Student: Which surface of the target, a cold shock protein from Pseudomonadota, does this antibody Fv cover?

The target sequence is: MSMGTVKWFNATKGFGFIQPDDGGKDVFVHISAVERAGLGTLREGQKISYEIVADRRSGKSAADNLRSAG

The starting design is: VH: QVQLQQSGPRLVRPSQTLSLTCAISGDSDSDAIYWYSWIRQSPSRGLEWLGRTFDTLPGVNDYAVSVKSRITVNPDTSRNQFTLQLNSVTPEDTALYYCARTDVGEDPSKPEKFYWGQGTLVTVSS VL: QSALTQPASVSGSPGQSITISCTGTSSDVGKLNLVSWYQQHPDKAPKVLLYEVSKRNSGVSSRFSGSKSGNTASLTISGLQAEDQADYHCSSIILKGRIVFGGGTKLTVL

Co-folded model of the target and the binder:
């Protein structure tokens, strides 16, 4: 489980980025993960917990299993 | 310089699956997120967006409602390409098909980059 | 038909300014700032001119500018040149990343 802050999210474009609390690379988040978590949307500055799901072939990753902090 | 090269059949019979491939060359930036799209163009409907995917996992896809039940767009990062499959085609699927890639980053103040393939005219007829 | 309405054709003389409109609804243009404009010469793929209403794509002349008022986005081409003769399309990104296009506008430079 990782913790971070939503850097930006655009529900119309359907994606955004989370800034990790540990100072790592920003993590891509797609709106489908937001909907699976029941969150509707994300707001800049929102604290959030997430898991990193990686593609072994590309080495790229995305946030999933989101949960609002608190 | 990034180039998108399309390949696939130009004639497909009704009820078959249309399969197209878009191969990407000149790409070296692993930090970008790539937004892959298929768009088609016909005289009767103009430009029509079909769907998109991203180069991340889990493979996420957004499709136009009109084709959602028949379409699959897949990245193939091991071959630096992505594909379109459109099942159960009819003559109404005759169109010029384009692939496109948009490069986006985590900083929304930075410019996006856009690349389009040359187009593949696909005729659906018996 | 097309989700966004564009005039079928516009014309202008070299050196003039022209404007091409792209009209939709509050939900696909008015409330959103994700309109793009494309130039398409015969037998060529569309090229992105502008995105997010007014941002110019790299390498695009400052003669091309974009704006939005109410439910109408506009592409303005100043200082018309012969090579500007082409088809022009608009699009908008709408709910959950879906994209809708206008019907296209043929620009003739006389």
């Amino acid at each position: 489980m990782s913790m971070g802050t939503v850097k930006w999210f655009n529900a119309t474009k359907g994606f955004g980025f989370i800034q990790p609390d540990d100072g790592g690379k920003d993590v891509f988040v797609h709106i489908s993960a937001v909907e699976r978590a029941g969150l509707g949307t994300l707001r800049e500055g929102q604290k959030i917990s997430y898991e990193i799901v990686a593609d072994r072939r590309s080495g790229k990753s995305a946030a999933d299993n989101l949960r609002s902090a608190g | 310089q990034v180039q998108l090269q399309q390949s696939g059949p130009r004639l497909v019979r009704p009820s078959q699956t249309l399969s197209l491939t878009c191969a990407i060359s000149g790409d070296s930036d692993s930090d970008a997120i790539y937004w892959y799209s298929w768009i088609r163009q016909s005289p009767s409907r103009g430009l029509e967006w079909l769907g998109r995917t991203f180069d991340t996992l889990p493979g996420v896809n957004d499709y136009a409602v009109s084709v959602k039940s028949r379409i699959t767009v897949n990245p193939d990062t091991s071959r630096n390409q992505f594909t379109l499959q459109l099942n159960s085609v009819t003559p109404e699927d005759t169109a010029l098909y384009y692939c496109a890639r948009t490069d986006v980053g985590e900083d929304p103040s930075k410019p996006e980059k856009f690349y389009w393939g040359q187009g593949t005219l696909v005729t659906v007829s018996s | 038909q097309s989700a966004l309405t564009q005039p079928a054709s516009v014309s202008g003389s070299p050196g003039q300014s022209i404007t091409i409109s792209c009209t939709g609804t509050s939900s696909d243009v008015g409330k959103l700032n994700l309109v793009s404009w494309y130039q398409q010469h015969p037998d060529k793929a569309p090229k992105v001119l502008l995105y997010e209403v007014s941002k110019r794509n790299s390498g695009v002349s400052s003669r091309f500018s974009g704006s939005k008022s109410g439910n109408t986005a506009s592409l303005t081409i100043s200082g018309l040149q012969a090579e500007d003769q082409a088809d022009y399309h608009c699009s908008s990104i709408i709910l959950k990343g879906r994209i809708v296009f206008g019907g296209g506008t043929k620009l003739t430079v006389l």

Tutor: It covers an aromatic patch on the target's strands, made of W8, F15, F17, F28 and H30, and a polar rim that includes T12, K13, D26 and K60. All structures and binding outcomes here are computed, not measured. HC and LC mark the binder's heavy and light chains, and numbering runs sequentially along each chain.

Student: What does HC V60S, in CDR-H2, do in the first trial?

Tutor: Predicted affinity stays about the same. Valine rests against target H30, and serine keeps that contact while adding a backbone hydrogen bond to it. Either small side chain seems acceptable, and the starting design is kept.

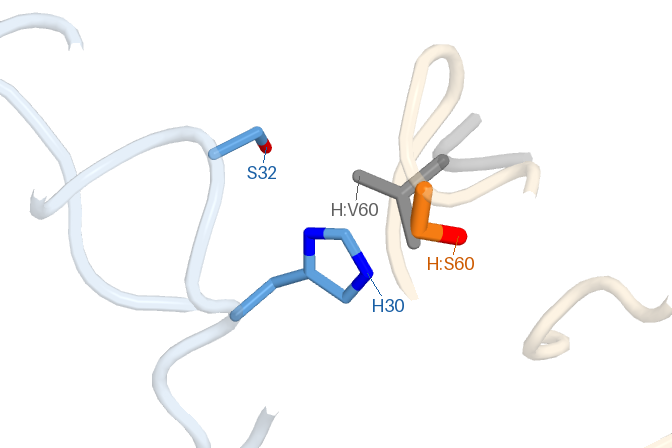
HC V60S is shown near target H30 and S32, with the old side chain gray, the new one orange and target residues blue. In every panel, a dashed line is a polar contact in that particular model; only those that persist from model to model count as bonds in the text.

Student: What about HC L57I together with LC E52G?

Tutor: The pair is computed to be unfavorable and is dropped. In CDR-H2, the isoleucine meets target A62 where leucine met A54 and D55. In CDR-L2, glycine removes the salt bridge to target K13. Other contacts shift too, with HC W35 leaving target F15. The lost charge pair is a plausible cause, but this trial cannot separate the mutations.

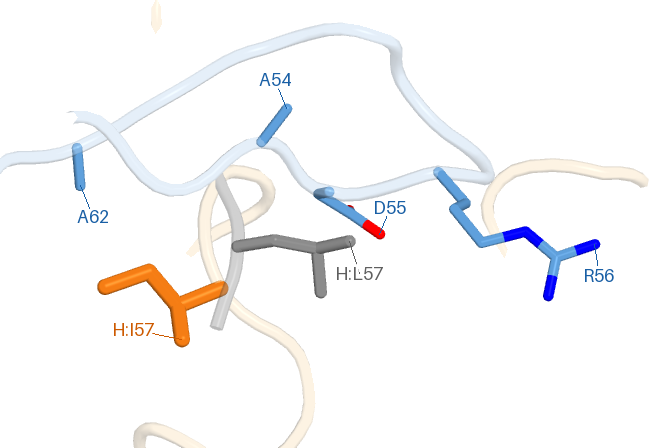
HC L57I is shown with target A54, D55, R56 and A62.

Student: And HC L57I alone?

Tutor: It is computed to be neutral, so leucine stays. This time isoleucine trades target A54 and D55 for F28 and H30. That points to LC E52G as the liability in the previous pair, probably because target K13 loses an acidic partner.

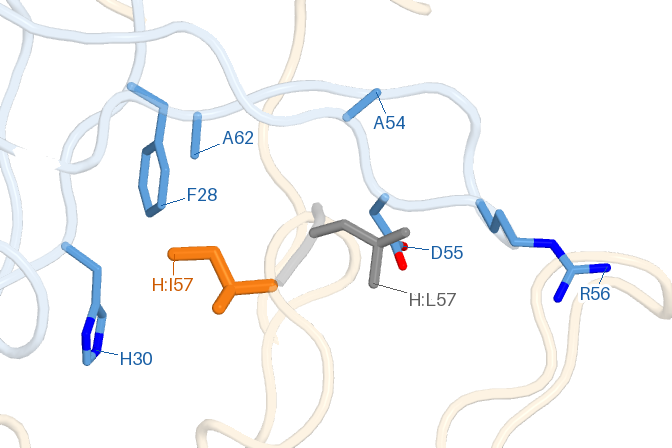
HC L57I is shown with target F28, H30, A54, D55, R56 and A62.

Student: How do HC D31S and HC Y34W fare in CDR-H1?

Tutor: Predicted binding hardly changes, and neither is kept. Serine gives up the salt bridge to target K25, tryptophan lacks the tyrosine's glancing contact with target K60, and HC T77 leaves target S58. These contacts appear dispensable.

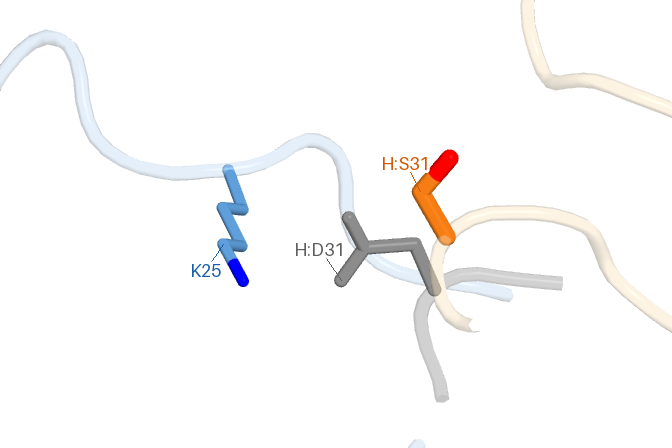
HC D31S is shown beside target K25.

Student: Suppose HC F54Y is combined with HC E106L?

Tutor: Predicted affinity decreases, so both are discarded. In CDR-H2, phenylalanine nestles among target F15, F28 and H30, whereas tyrosine loses F15. In CDR-H3, leucine keeps the backbone hydrogen bond to target W8 and the contact with F17, but no longer reaches D26. HC R52 also loses its hydrogen bond to the backbone of target K13, though HC W35 now touches that lysine. The added hydroxyl may suit the aromatic cluster poorly, but either mutation could be responsible.

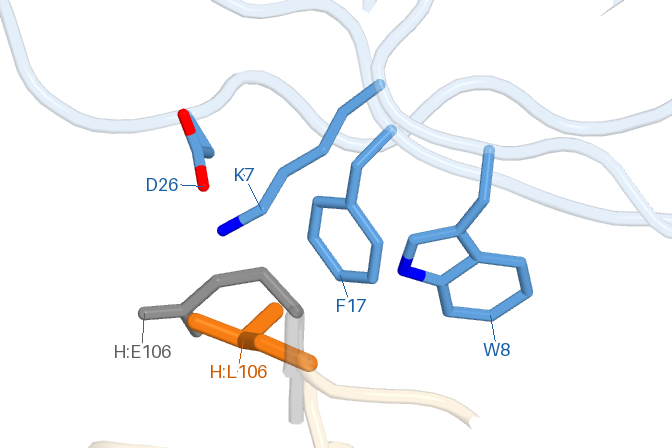
HC E106L is shown with target K7, W8, F17 and D26.

Student: What happens with HC D31L?

Tutor: It is predicted to bind about as well, and aspartate stays. Leucine lies against target K25 in place of the salt bridge. Lysine has a long hydrocarbon stem that can accept such a neighbor, and once again this charge pair looks optional.

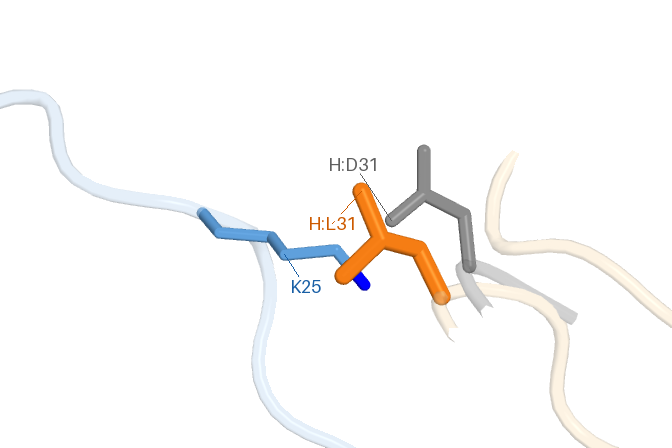
HC D31L is shown beside target K25.

Student: And LC I93M, in CDR-L3?

Tutor: Predicted affinity holds steady. Isoleucine touches target T12, while the longer, flexible methionine touches K13 instead. That seems an even exchange along one loop, and it is not carried forward.

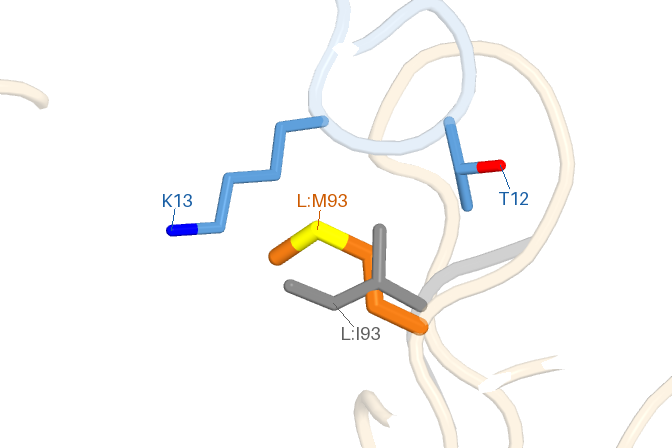
LC I93M is shown with target T12 and K13.

Student: What about a ring there, with LC I93Y?

Tutor: That is also computed to be neutral. Tyrosine spans both target T12 and K13, and LC K96 gains a backbone hydrogen bond with target A11. There is apparently room for a larger residue but no reward for it, so isoleucine remains.

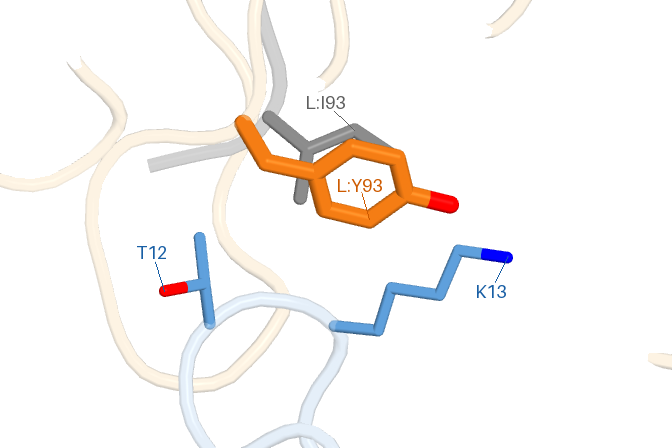
LC I93Y is shown with target T12 and K13.

Student: How does HC Y34R do alongside HC L57Y?

Tutor: There is no clear change in predicted binding, and the starting design is still the best design so far. Arginine puts a positive charge near target K60, which tyrosine only grazed. The new tyrosine at HC 57 meets target V53 rather than A54 and D55. Both positions seem tolerant, although opposing effects could cancel.

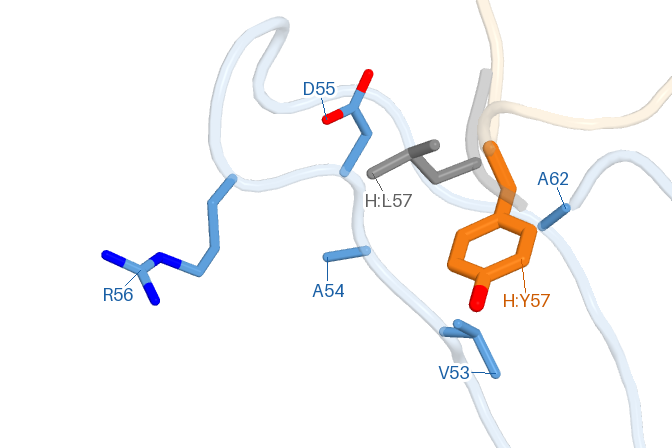
HC L57Y is shown with target V53, A54, D55, R56 and A62.

Student: What comes of HC T56V with HC E106S?

Tutor: This variant is predicted to bind more tightly and becomes the best design so far. In CDR-H2, threonine touched target F28. Valine, similar in shape but nonpolar, reaches K60 and S61 as well. In CDR-H3, glutamate held a negative charge close to target D26. Serine hydrogen bonds to that aspartate instead, while keeping the backbone bond to target W8 and the contact with F17.

Elsewhere, HC L57 gains target F28, HC P58 meets target R57, and the HC P75 backbone hydrogen bonds to that arginine. Closer packing and relief of repulsion are both plausible reasons, but neither mutation is tested alone. Leucine also removed the charge at HC 106, in an unfavorable pair, so removing it guarantees nothing.

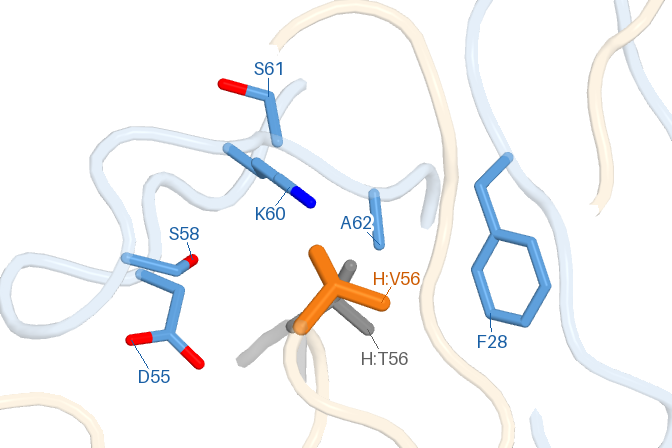
HC T56V is shown with target F28, D55, S58, K60, S61 and A62.

Student: With those two carried forward, what does LC N57P do?

Tutor: Predicted affinity is essentially unchanged, so it is left out. Neither residue at this CDR-L2 position has a lasting contact with the target. The new contacts of HC L57, P58 and P75 disappear, which suggests they are not the main source of the preceding gain.

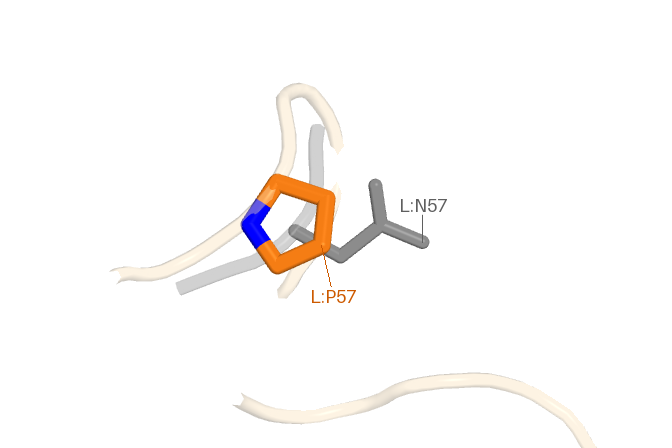
LC N57P is shown with no target residue close enough to draw.

Student: And HC P108K with LC L95P?

Tutor: The pair is computed to be neutral and is not kept. In CDR-H3, lysine lies against target W8 as proline did. In CDR-L3, proline only skims target T12, like the leucine before it. LC K96 loses its backbone bond with target T12 and its salt bridge to E35, and HC P75 loses its bond to target R57, all without evident net cost.

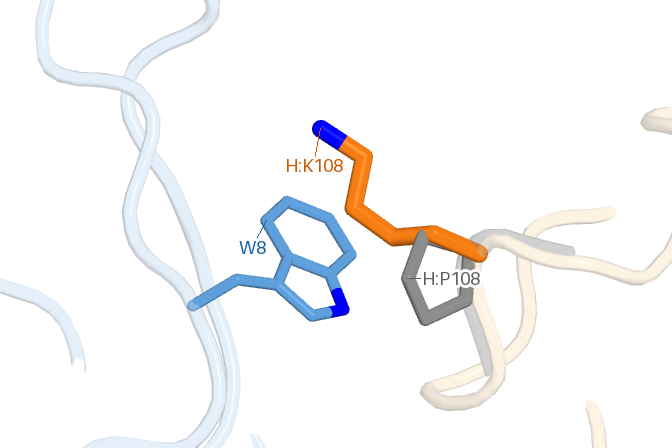
HC P108K is shown beside target W8.

Student: What about HC P108E with LC I94K?

Tutor: That variant is predicted to bind more weakly and is set aside. Glutamate still contacts target W8, and LC 94 only brushes target T12 before and after. HC L57, P58 and P75 lose contacts, but the same losses were harmless with LC N57P. The contacts therefore do not explain the result, and neither new charge can be singled out.

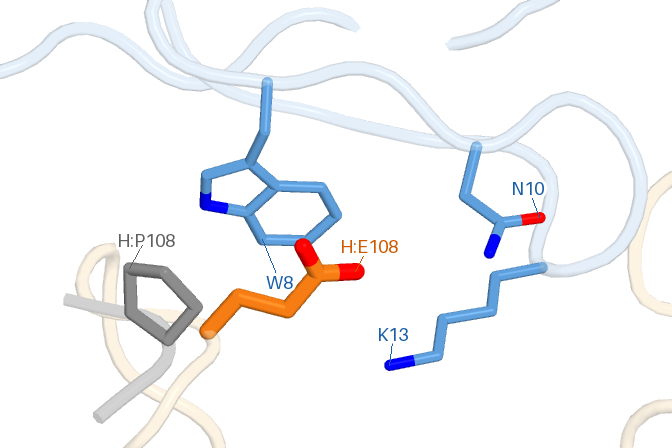
HC P108E is shown with target W8, N10 and K13.

Student: How does HC Y34D turn out?

Tutor: It is computed to be unfavorable, so tyrosine stays. Aspartate turns a marginal contact with target K60 into a salt bridge, and HC V104 gains target W8. However, HC D55 loses its packing against target K60 and its backbone bond to S58, and HC P75 loses its bond to target R57. Since tryptophan and arginine were tolerated here in pairs, one inference is that a second acid competes with HC D55 for the lysine. A new salt bridge need not be a net gain.

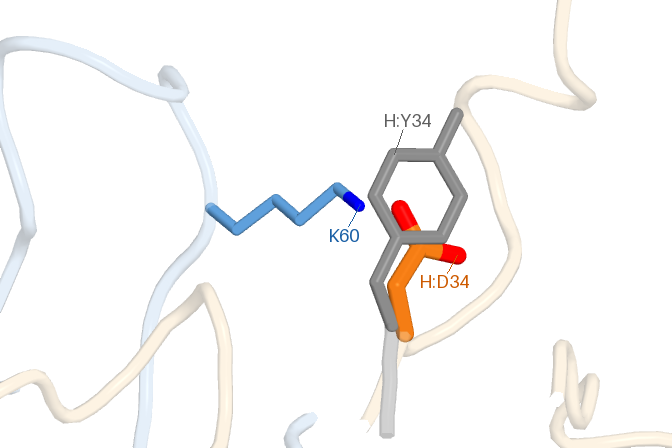
HC Y34D is shown beside target K60.

Student: What does HC G105Y do in CDR-H3?

Tutor: Predicted affinity increases, making this the best design so far. Like glycine, tyrosine only grazes target W8 and F17, so its own contacts do not explain the gain. The changes lie elsewhere: HC V56 reaches target A62, and in the framework HC D76 forms a salt bridge with target R57 while HC S78 settles against it. HC P58 and P75 let go of that arginine. Replacing a flexible glycine may restrain the loop and adjust how the antibody sits, though that is conjecture.

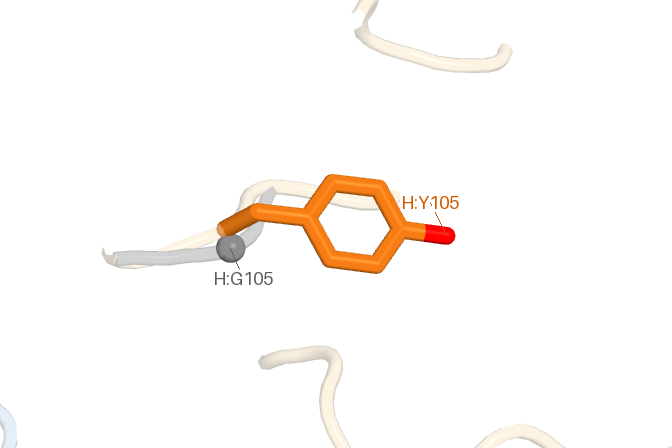
HC G105Y is shown with no target residue close enough to draw.

Student: On that background, what about HC Y34F with LC N57P?

Tutor: Predicted binding stays level, and neither is adopted. Phenylalanine makes the same faint contact with target K60 as tyrosine, so the hydroxyl seems unnecessary. LC 57 again makes no steady contact.

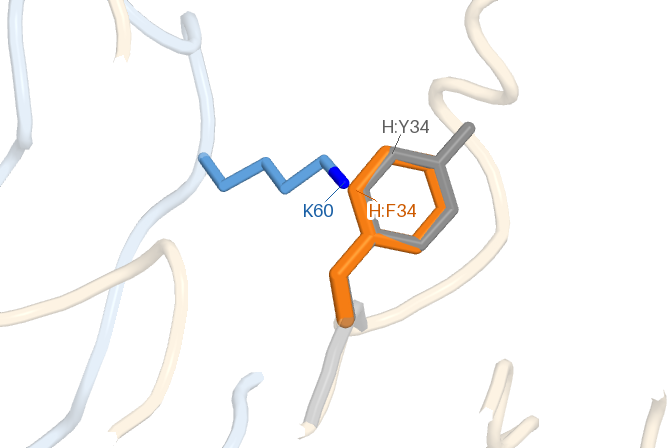
HC Y34F is shown beside target K60.

Student: Which design is best overall?

Tutor: The one carrying HC T56V, HC G105Y and HC E106S, which is predicted to bind far more tightly than the start.

Its sequence is: VH: QVQLQQSGPRLVRPSQTLSLTCAISGDSDSDAIYWYSWIRQSPSRGLEWLGRTFDVLPGVNDYAVSVKSRITVNPDTSRNQFTLQLNSVTPEDTALYYCARTDVYSDPSKPEKFYWGQGTLVTVSS VL: QSALTQPASVSGSPGQSITISCTGTSSDVGKLNLVSWYQQHPDKAPKVLLYEVSKRNSGVSSRFSGSKSGNTASLTISGLQAEDQADYHCSSIILKGRIVFGGGTKLTVL

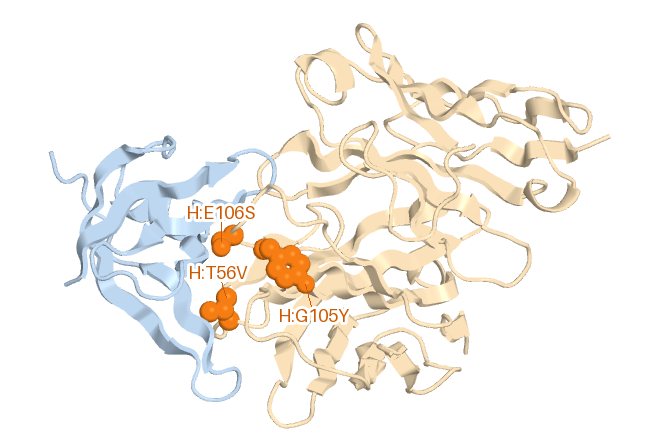
The whole final complex is shown with the target pale blue, the binder pale orange and the side chains that differ from the start as orange spheres.

Student: So what does this target want from a binder?

Tutor: The predictions favor nonpolar side chains over its aromatic patch, supplied by HC I33, W35, F54, V104 and P108, though their importance is inferred mostly from contacts. They favor nonpolar valine at HC 56 together with a small, neutral hydrogen bonder at HC 106, beside target D26. At HC 105 they prefer tyrosine to glycine.

Around the rim, the favored design pairs the target's basic residues with acids: LC E52 and HC E112 for K13, HC D55 for K60, and HC D76 for R57. HC 31, 57 and 60 and LC 57 and 93 tolerate the replacements tried without gaining from them.

The predictions argue against aspartate at HC 34 and, by inference, against removing the acid at LC 52. They also disfavor HC F54Y with HC E106L, and HC P108E with LC I94K, as pairs.